# Side-chain replacements in a nanobody against NusG

The target was the transcription termination factor NusG from Thermoanaerobacterium.

Target sequence: MEKWYAVQTFTNQEEKVREKLIKLGIINVAIPTTTEIITKNGKEKIKTIKKYPNYVFFKAEMTAQNWHKIKNIQEVMWFTNVDAIPAPLTNEEVLRLQLEENLKRT

Starting nanobody, numbered sequentially along the chain: EVQLVESGGGLVQAGGSLRLFCAASGFSVDVYLMAWLRQAPGKRREWVALIDILGRTYYADSVKDRFTISRDNAKNTVSLQMNSLKPEDTAIYFCARNAGRDADLWGQGTQVTVSS

Structure prediction before any mutation:
């Protein structure tokens, strides 16, 4: 059964991690975004920004083998003391982060 | 201008409690992994507590069940409640953003001294 997981990335590397996850066969990858109205030269512009900088979310059936491949992605960050297989996101967390909705948008 | 400023350190007797605060400016604490680390004289800086963007908390074994990390999104602060303090908890405590392998922002630290 596939479940949602989160990995932390280096700054501005979220899309590269998405690409590498897809190459590993993980196709349901979300990088949540939102929009911000900014004023530039007296004109309003709509800018798309990342809702959670440095995070990529994905659905996978997580195994020790899959986790090993994912944590070895160069742009993925991890902690020595918390480098075991990460716990999946709960259904409440998935809904709060709007991951299924974000997946369909991109 | 992104910045972290720690406060709340001081002198406390063993068995006592202390609460540290970390004020962030220029970014929101609720969208980053935030951490407390500490460094005792002559020792390497060590990880103490983490809070992730989901609100999940993680602790070093040496402080588990004694320390509690929390976040106040309205005040844009991270805090560390330290109970049952021991002399070996004496250190400069630092707040950090993205405090994994690549912590990208640190505060200047606040001194905690625990006397016997």
């Amino acid at each position: 059964m596939e479940k949602w997981y989160a990995v932390q990335t280096f700054t501005n590397q979220e899309e590269k991690v998405r690409e590498k996850l897809i190459k590993l066969g993980i196709i349901n990858v979300a990088i949540p975004t939102t929009t911000e109205i900014i004023t530039k030269n007296g004109k309003e512009k709509i800018k798309t920004i990342k809702k959670y900088p440095n995070y990529v979310f994905f659905k996978a059936e997580m195994t020790a083998q899959n986790w090993h491949k994912i944590k070895n992605i160069q742009e993925v960050m991890w902690f020595t003391n918390v480098d075991a297989i990460p716990a999946p996101l709960t259904n409440e967390e998935v809904l709060r982060l709007q991951l299924e909705e974000n997946l369909k948008r991109t | 201008e992104v910045q972290l400023v720690e406060s709340g350190g001081g002198l406390v007797q063993a068995g006592g409690s202390l609460r540290l605060f970390c004020a962030a400016s220029g970014f929101s604490v609720d969208v980053y992994l935030m951490a407390w680390l500490r460094q005792a004289p002559g020792k390497r800086r060590e990880w103490v507590a983490l809070i992730d963007i989901l609100g999940r908390t993680y602790y070093a074994d040496s402080v588990k069940d004694r320390f509690t990390i929390s976040r106040d999104n309205a005040k844009n602060t991270v805090s560390l409640q330290m109970n049952s303090l021991k002399p070996e908890d004496t250190a400069i405590y630092f707040c950090a953003r993205n405090a994994g392998r690549d912590a990208d922002l640190w505060g200047q630290g606040t001194q905690v001294t625990v006397s016997s």

All structures and binding effects here were model predictions, and experiments might show something different.

## 1. R56G

Binder R56, in CDR2, formed a salt bridge with target E93 and a hydrogen bond to the backbone of P88. Replacing it with glycine was predicted to weaken binding, and the starting design remained the incumbent. The variant had no reliable pose, probably because glycine offers neither the charge nor the reach for those interactions.

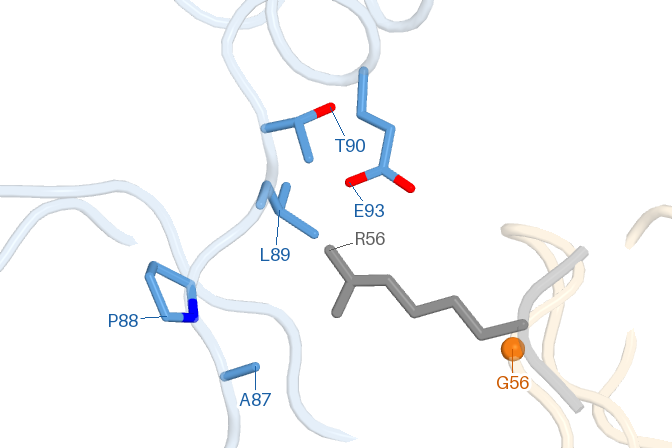
R56G beside target P88 and E93, with the old side chain gray, the new one orange and target residues blue. Each close-up shows one of several predicted models, with close polar atoms joined by dashes; some don't hold up in repeat predictions, and the text doesn't count them.

## 2. D102Y

In CDR3, binder D102 lay against target F10 and M77. With tyrosine there, the design ranked about level with the incumbent, which was retained. Y102 touched F10 but no longer M77, so an aromatic ring apparently brought no net benefit.

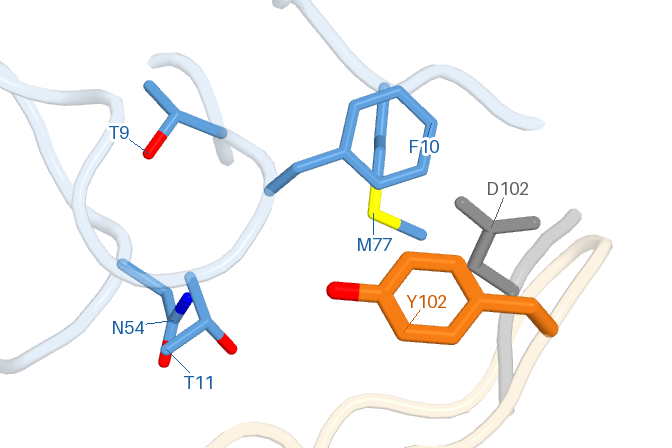
D102Y near target F10, T11 and M77.

## 3. V31I, Y58T and D102I

Binder V31, in CDR1, packed against target Y52 and P53, while D102 met F10 and M77. Binder Y58, in CDR2, had no steady partner. The three replacements left the modelled interaction essentially unchanged and were not adopted.

I31 kept valine's partners, T58 grazed target W78 and N81, and I102 only brushed F10 and M77. The pose shifted, gaining contacts with target W78 and M77 while losing others with F79 and L97, changes that may have cancelled.

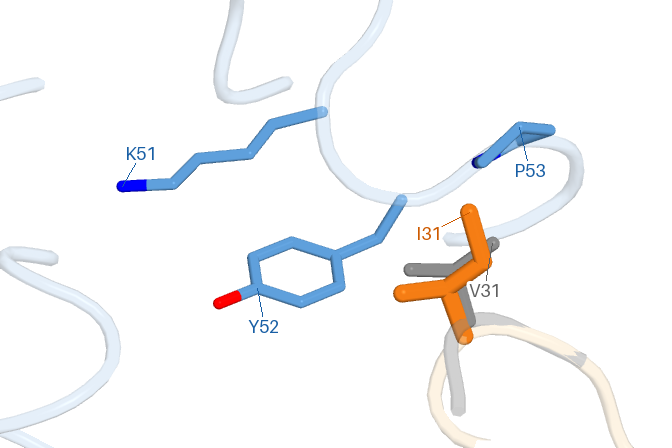
V31I beside target K51, Y52 and P53.

## 4. R56I

This step put isoleucine in place of the binder arginine that engaged target E93 and the P88 backbone. The variant ranked lower and could not be placed with confidence. Hydrophobic bulk seemed no substitute for arginine's charged, hydrogen-bonding tip.

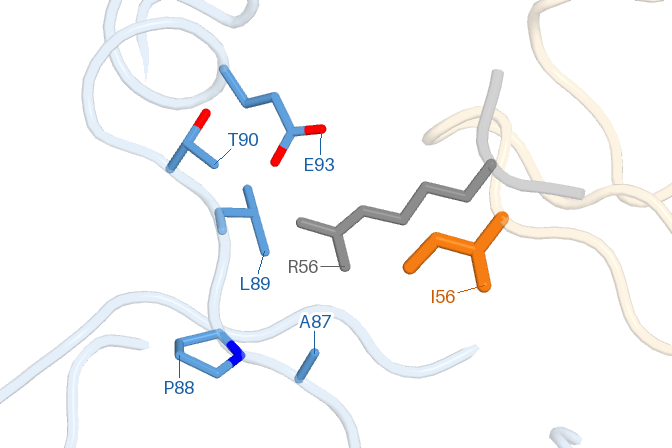
R56I near target P88, L89 and E93.

## 5. L54M and R56K

Binder L54, in CDR2, rested on target L89, E93 and L97, close to where R56 bound E93 and P88. With methionine and lysine in their places, the modelled interaction got weaker and the pose became uncertain. Lysine keeps the charge but is shorter and offers fewer hydrogen-bonding directions, while methionine is more flexible than leucine. Either difference could have mattered.

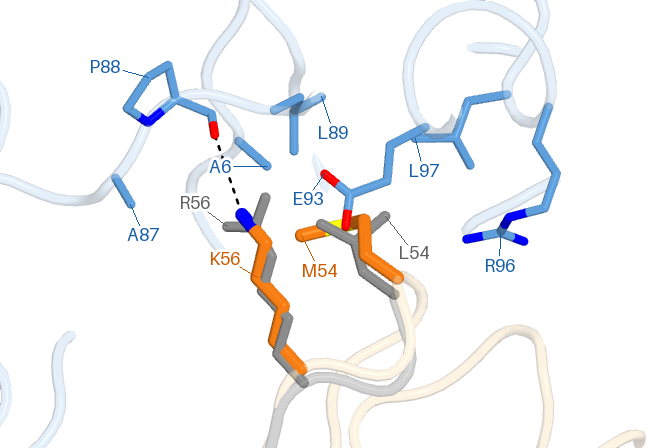
L54M and R56K beside target P88, L89, E93 and L97.

## 6. D102N

Binder D102, packed against target F10 and M77, was replaced by its amide counterpart. The change was predicted to strengthen binding greatly, and this design became the incumbent.

N102 kept both packing partners and added hydrogen bonds to the backbone of target T9 and T11, as well as to the T11 side chain. Asparagine is about the size of aspartate but is neutral and can donate hydrogen bonds. That probably suited a site combining backbone polar groups with hydrophobic neighbours.

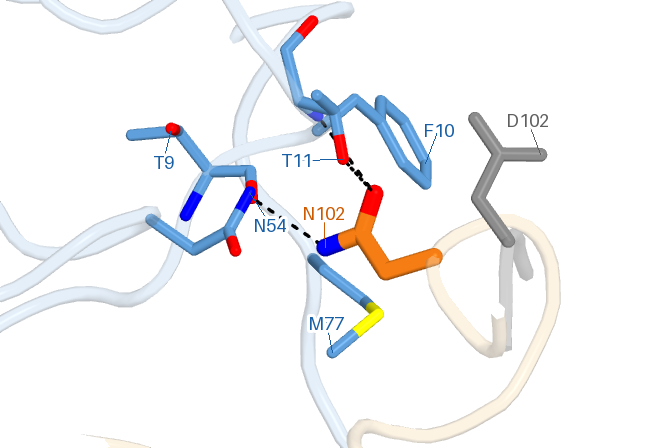
D102N near target T9, F10, T11 and M77, with the old binder laid onto the new pose.

## 7. L33Q and R56F

In the incumbent, binder L33 of CDR1 packed against target Q8 and F79, and R56 bonded to E93 and the backbone of A87 and P88. The double replacement ranked far lower, with no dependable pose. Phenylalanine could not reproduce arginine's polar bonds, and glutamine made a packing position polar, but their effects were not separated.

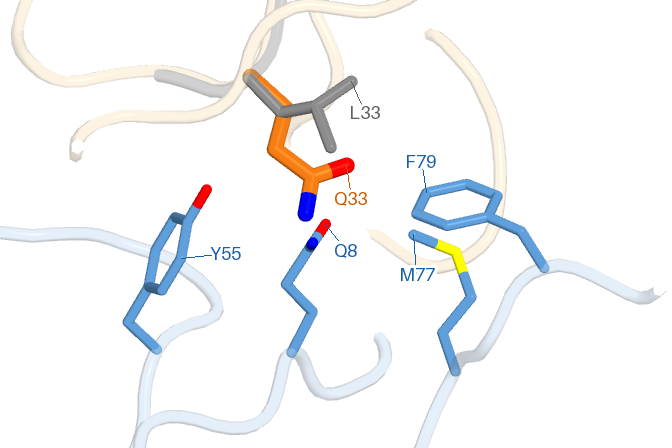
L33Q near target Q8 and F79, with the variant laid onto the earlier design's pose.

## 8. L54G

Glycine replaced binder L54, which covered target L89, E93 and L97. The modelled interaction got much weaker, and no convincing pose emerged. Removing the side chain presumably uncovered a largely hydrophobic patch and also made CDR2 more flexible.

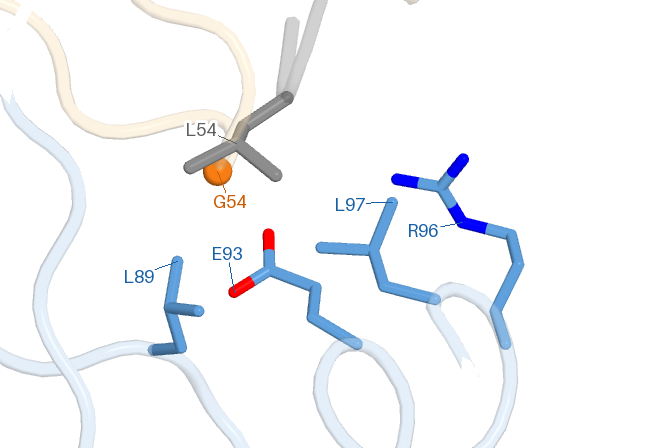
L54G beside target L89, E93, R96 and L97.

## 9. N98Q

Binder N98, in CDR3, was hydrogen-bonded to target N54. Lengthening it to glutamine was predicted to weaken binding sharply and left the pose unresolved. Since both residues carry an amide, the likely problem was geometry: an extra methylene would displace that group or crowd its surroundings.

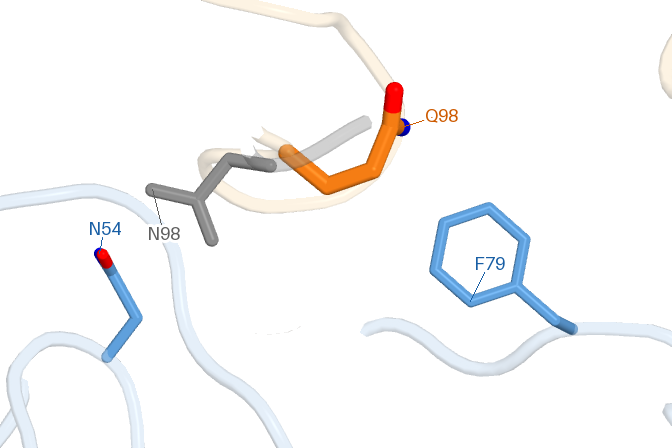
N98Q near target N54 and F79.

## 10. Y32R, Y59H and A99I

Binder Y32, in CDR1, lay against target P53. Binder Y59, in CDR2, grazed target N81, and A99, in CDR3, met target F79. Together the replacements ranked higher, and all three entered the incumbent.

R32 still packed against P53, H59 had no steady partner, and I99 stayed on F79, which binder Y58 now also reached. Fuller hydrophobic coverage of F79 may have helped, although no single replacement could be credited.

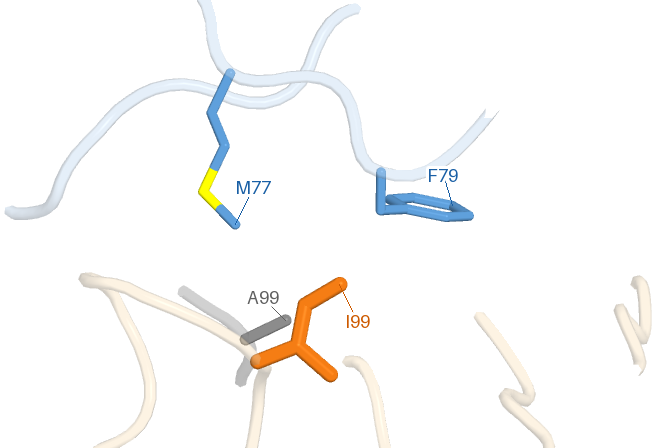
A99I beside target M77 and F79.

## 11. D52I and I99S

Binder D52, in CDR2, lightly touched target Y55, while I99 packed against F79. With isoleucine at 52 and serine at 99, the design ranked far lower and was set aside.

I52 reached F79, but S99 only skimmed target Q8, M77 and F79. The cost may have come from lost packing at 99, the loss of a polar group at 52, or both.

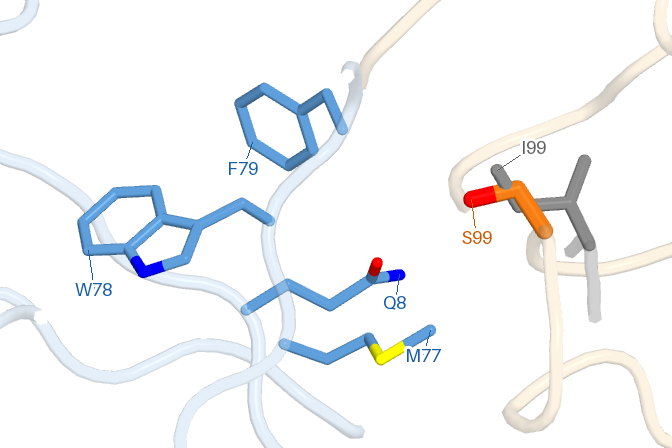
I99S near target Q8, M77, W78 and F79.

## 12. L33W and L54K

Binder L33 now made only glancing contact with target Q8 and Y55, and L54 rested on L89 and E93. Introducing tryptophan and lysine made the modelled interaction much weaker, with no trustworthy pose. Tryptophan may have been too bulky, or lysine's charge unsuitable beside target L89 despite the nearby E93.

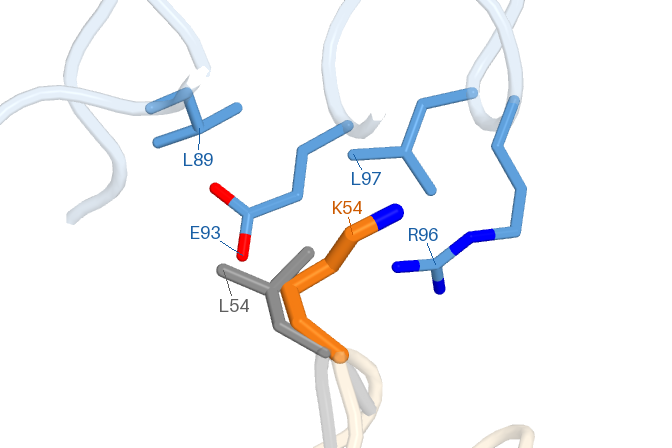
L54K near target L89, E93 and R96, with the variant laid onto the earlier design's pose.

## 13. L54F and N102D

Binder L54 packed against target L89 and E93. Binder N102 hydrogen-bonded to target T9 and T11 and lay against F10 and M77. The paired replacements were predicted to weaken binding greatly.

F54 actually touched more of the target, adding A6, F57 and L97. D102 retained F10 and bonds to T11 but lost the T9 backbone bond and M77. Given step 6, the return to aspartate was the likelier cause.

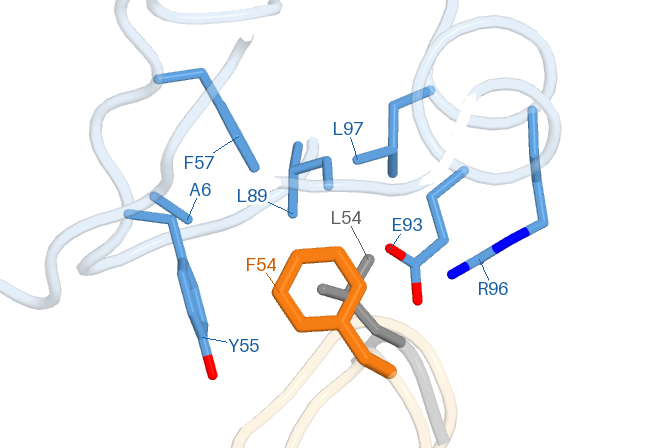
L54F among target A6, F57, L89, E93 and L97.

## 14. I53L, R56Y and Y58R

In CDR2, binder I53 packed against target Y52, Y55 and F57, R56 engaged E93 and the P88 backbone, and Y58 lay on F79. The triple replacement ranked lower.

L53 lost F57, and Y56 moved onto target T80, V82 and A87. New hydrogen bonds joined binder R58 to target N81 and binder D52 to target T80, and binder L33 reached W78. These gains apparently did not offset the lost salt bridge and the packing that binder positions 50, 58 and 99 gave up on F79.

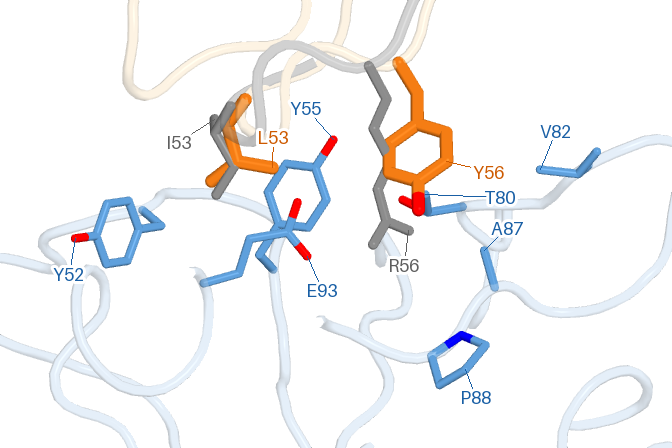
R56Y and I53L near target Y52, Y55, T80, V82, A87 and E93.

## 15. L33P and I53D

Binder L33 brushed target Q8 and Y55, while I53 sat against the aromatic Y52, Y55 and F57. With proline and aspartate installed, the modelled interaction got far weaker and the binder had no settled placement. Burying a carboxylate among aromatic rings would be costly, and proline could have distorted CDR1.

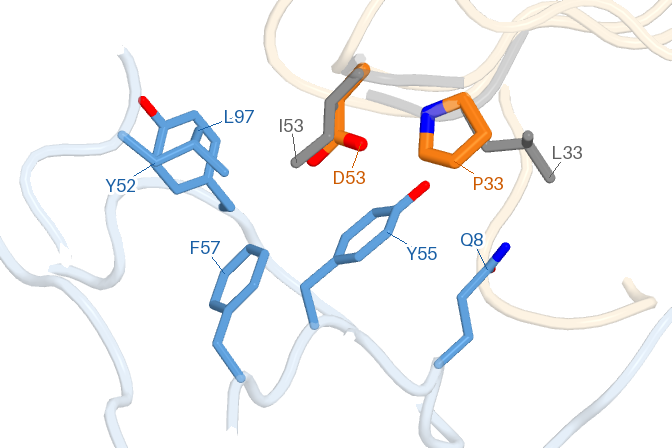
I53D and L33P near target Q8, Y52, Y55 and F57, with the variant laid onto the earlier design's pose.

## 16. L54K, N98T and R101M

Binder L54 touched target L89 and E93, N98 hydrogen-bonded to N54, and R101, in CDR3, packed against F10. Replacing all three was predicted to weaken binding severely and gave no credible pose. Positions 54 and 98 had each proved sensitive before, so the result said little about methionine at 101.

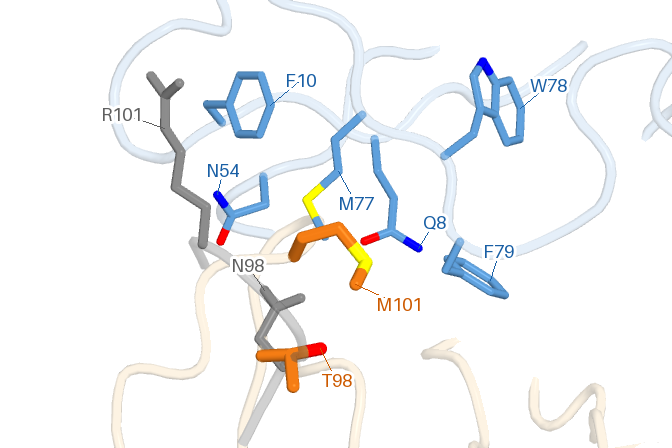
R101M and N98T near target F10, N54 and M77, with the variant laid onto the earlier design's pose.

## 17. N102D

This step changed only binder N102, which bonded to target T9 and T11 and packed against F10 and M77. The variant ranked far lower.

As in step 13, aspartate kept F10 and T11 but lost M77 and the T9 backbone bond, consistent with a need for asparagine's neutral donor group. This replacement alone could account for a large drop, leaving the effect of L54F undetermined.

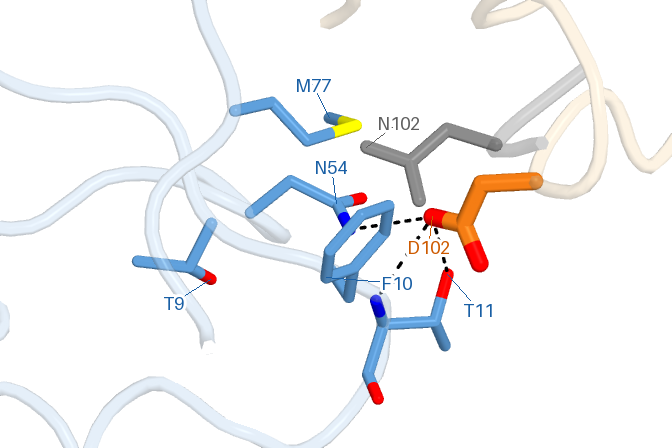
N102D beside target T9, F10, T11 and M77.

## 18. V31T and D52E

Binder V31 packed against target Y52, and binder D52 just reached target Y55. The two replacements were predicted to strengthen binding, and both joined the incumbent.

T31 stayed on Y52, while E52 hydrogen-bonded to target Y55 and T80 and packed against T80. The backbones of binder I53 and L54 gained hydrogen bonds to target Y55 and R96, respectively, and binder R56 reached T80. Binder L50, Y58 and I99 left F79. Glutamate's longer reach plausibly organised this network, though it was not tested without V31T.

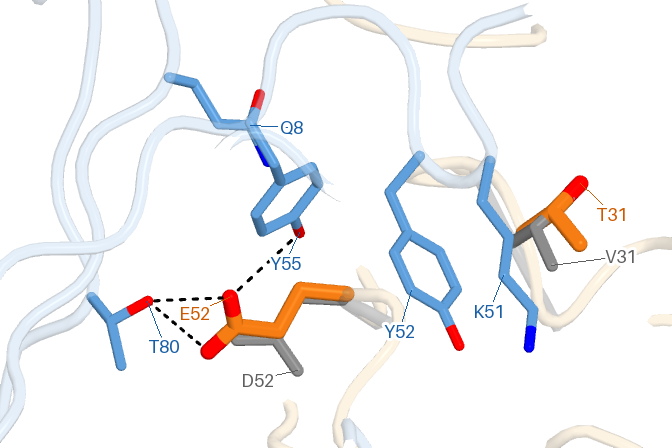
D52E and V31T near target Y52, Y55 and T80.

## 19. D30P and I53L

Binder D30, in CDR1, grazed target Y52. Binder I53 packed against target Y52 and Y55, with a hydrogen bond from its backbone to Y55. After both replacements, the modelled interaction got much weaker, and the incumbent stood.

P30 had no steady partner. L53 kept isoleucine's contacts and added F57, but binder L54 lost its backbone bond to target R96. These modest changes did not readily explain so large a drop.

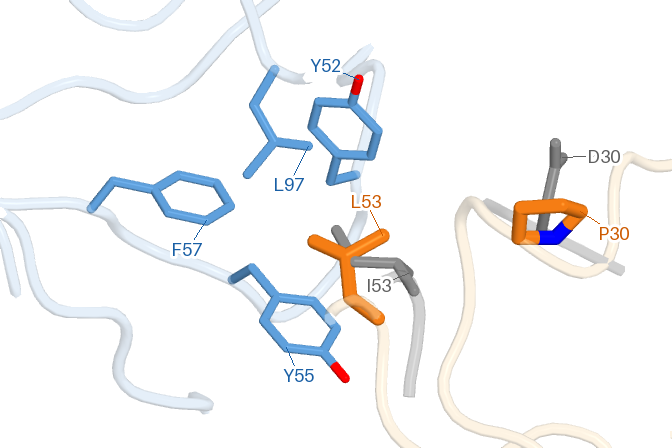
I53L and D30P near target Y52, Y55 and F57.

## What the predictions favored

The best design came from step 18. It carried V31T, Y32R, D52E, Y59H, A99I and D102N, had a confidently modelled interface and ranked far higher than the start.

Final sequence: EVQLVESGGGLVQAGGSLRLFCAASGFSVDTRLMAWLRQAPGKRREWVALIEILGRTYHADSVKDRFTISRDNAKNTVSLQMNSLKPEDTAIYFCARNIGRNADLWGQGTQVTVSS

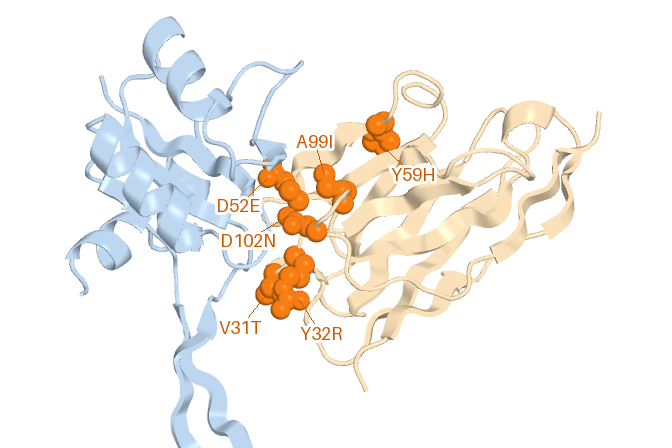
The final complex, with the target pale blue, the binder pale orange and side chains that differ from the start as orange spheres.

In CDR3, the predictions favored asparagine at binder 102, where a small neutral amide met target T9 and T11. They also preferred asparagine to glutamine at binder 98, facing target N54. In CDR2, they favored arginine at 56 for target E93 and the P88 backbone, and leucine at 54 for the surface around L89 and L97. Single replacements supported each of these preferences.

Combined replacements gave more tentative support to glutamate at binder 52 for target Y55 and T80, and to isoleucine at 53 against target Y52 and Y55 and at 99 against M77 and W78. Binder L33, L50 and Y58 completed the cover of W78, while T31, R32 and R101 rested on target Y52, P53 and F10, respectively.

The clearest things to avoid were aspartate at binder 102, a longer amide at 98, glycine at 54 and loss of arginine at 56. Designs with charges at 53 or 54, or proline in CDR1, also ranked far lower, though always alongside other replacements. Overall, the modelled target favored well-placed polar groups beside aliphatic packing over simply larger side chains.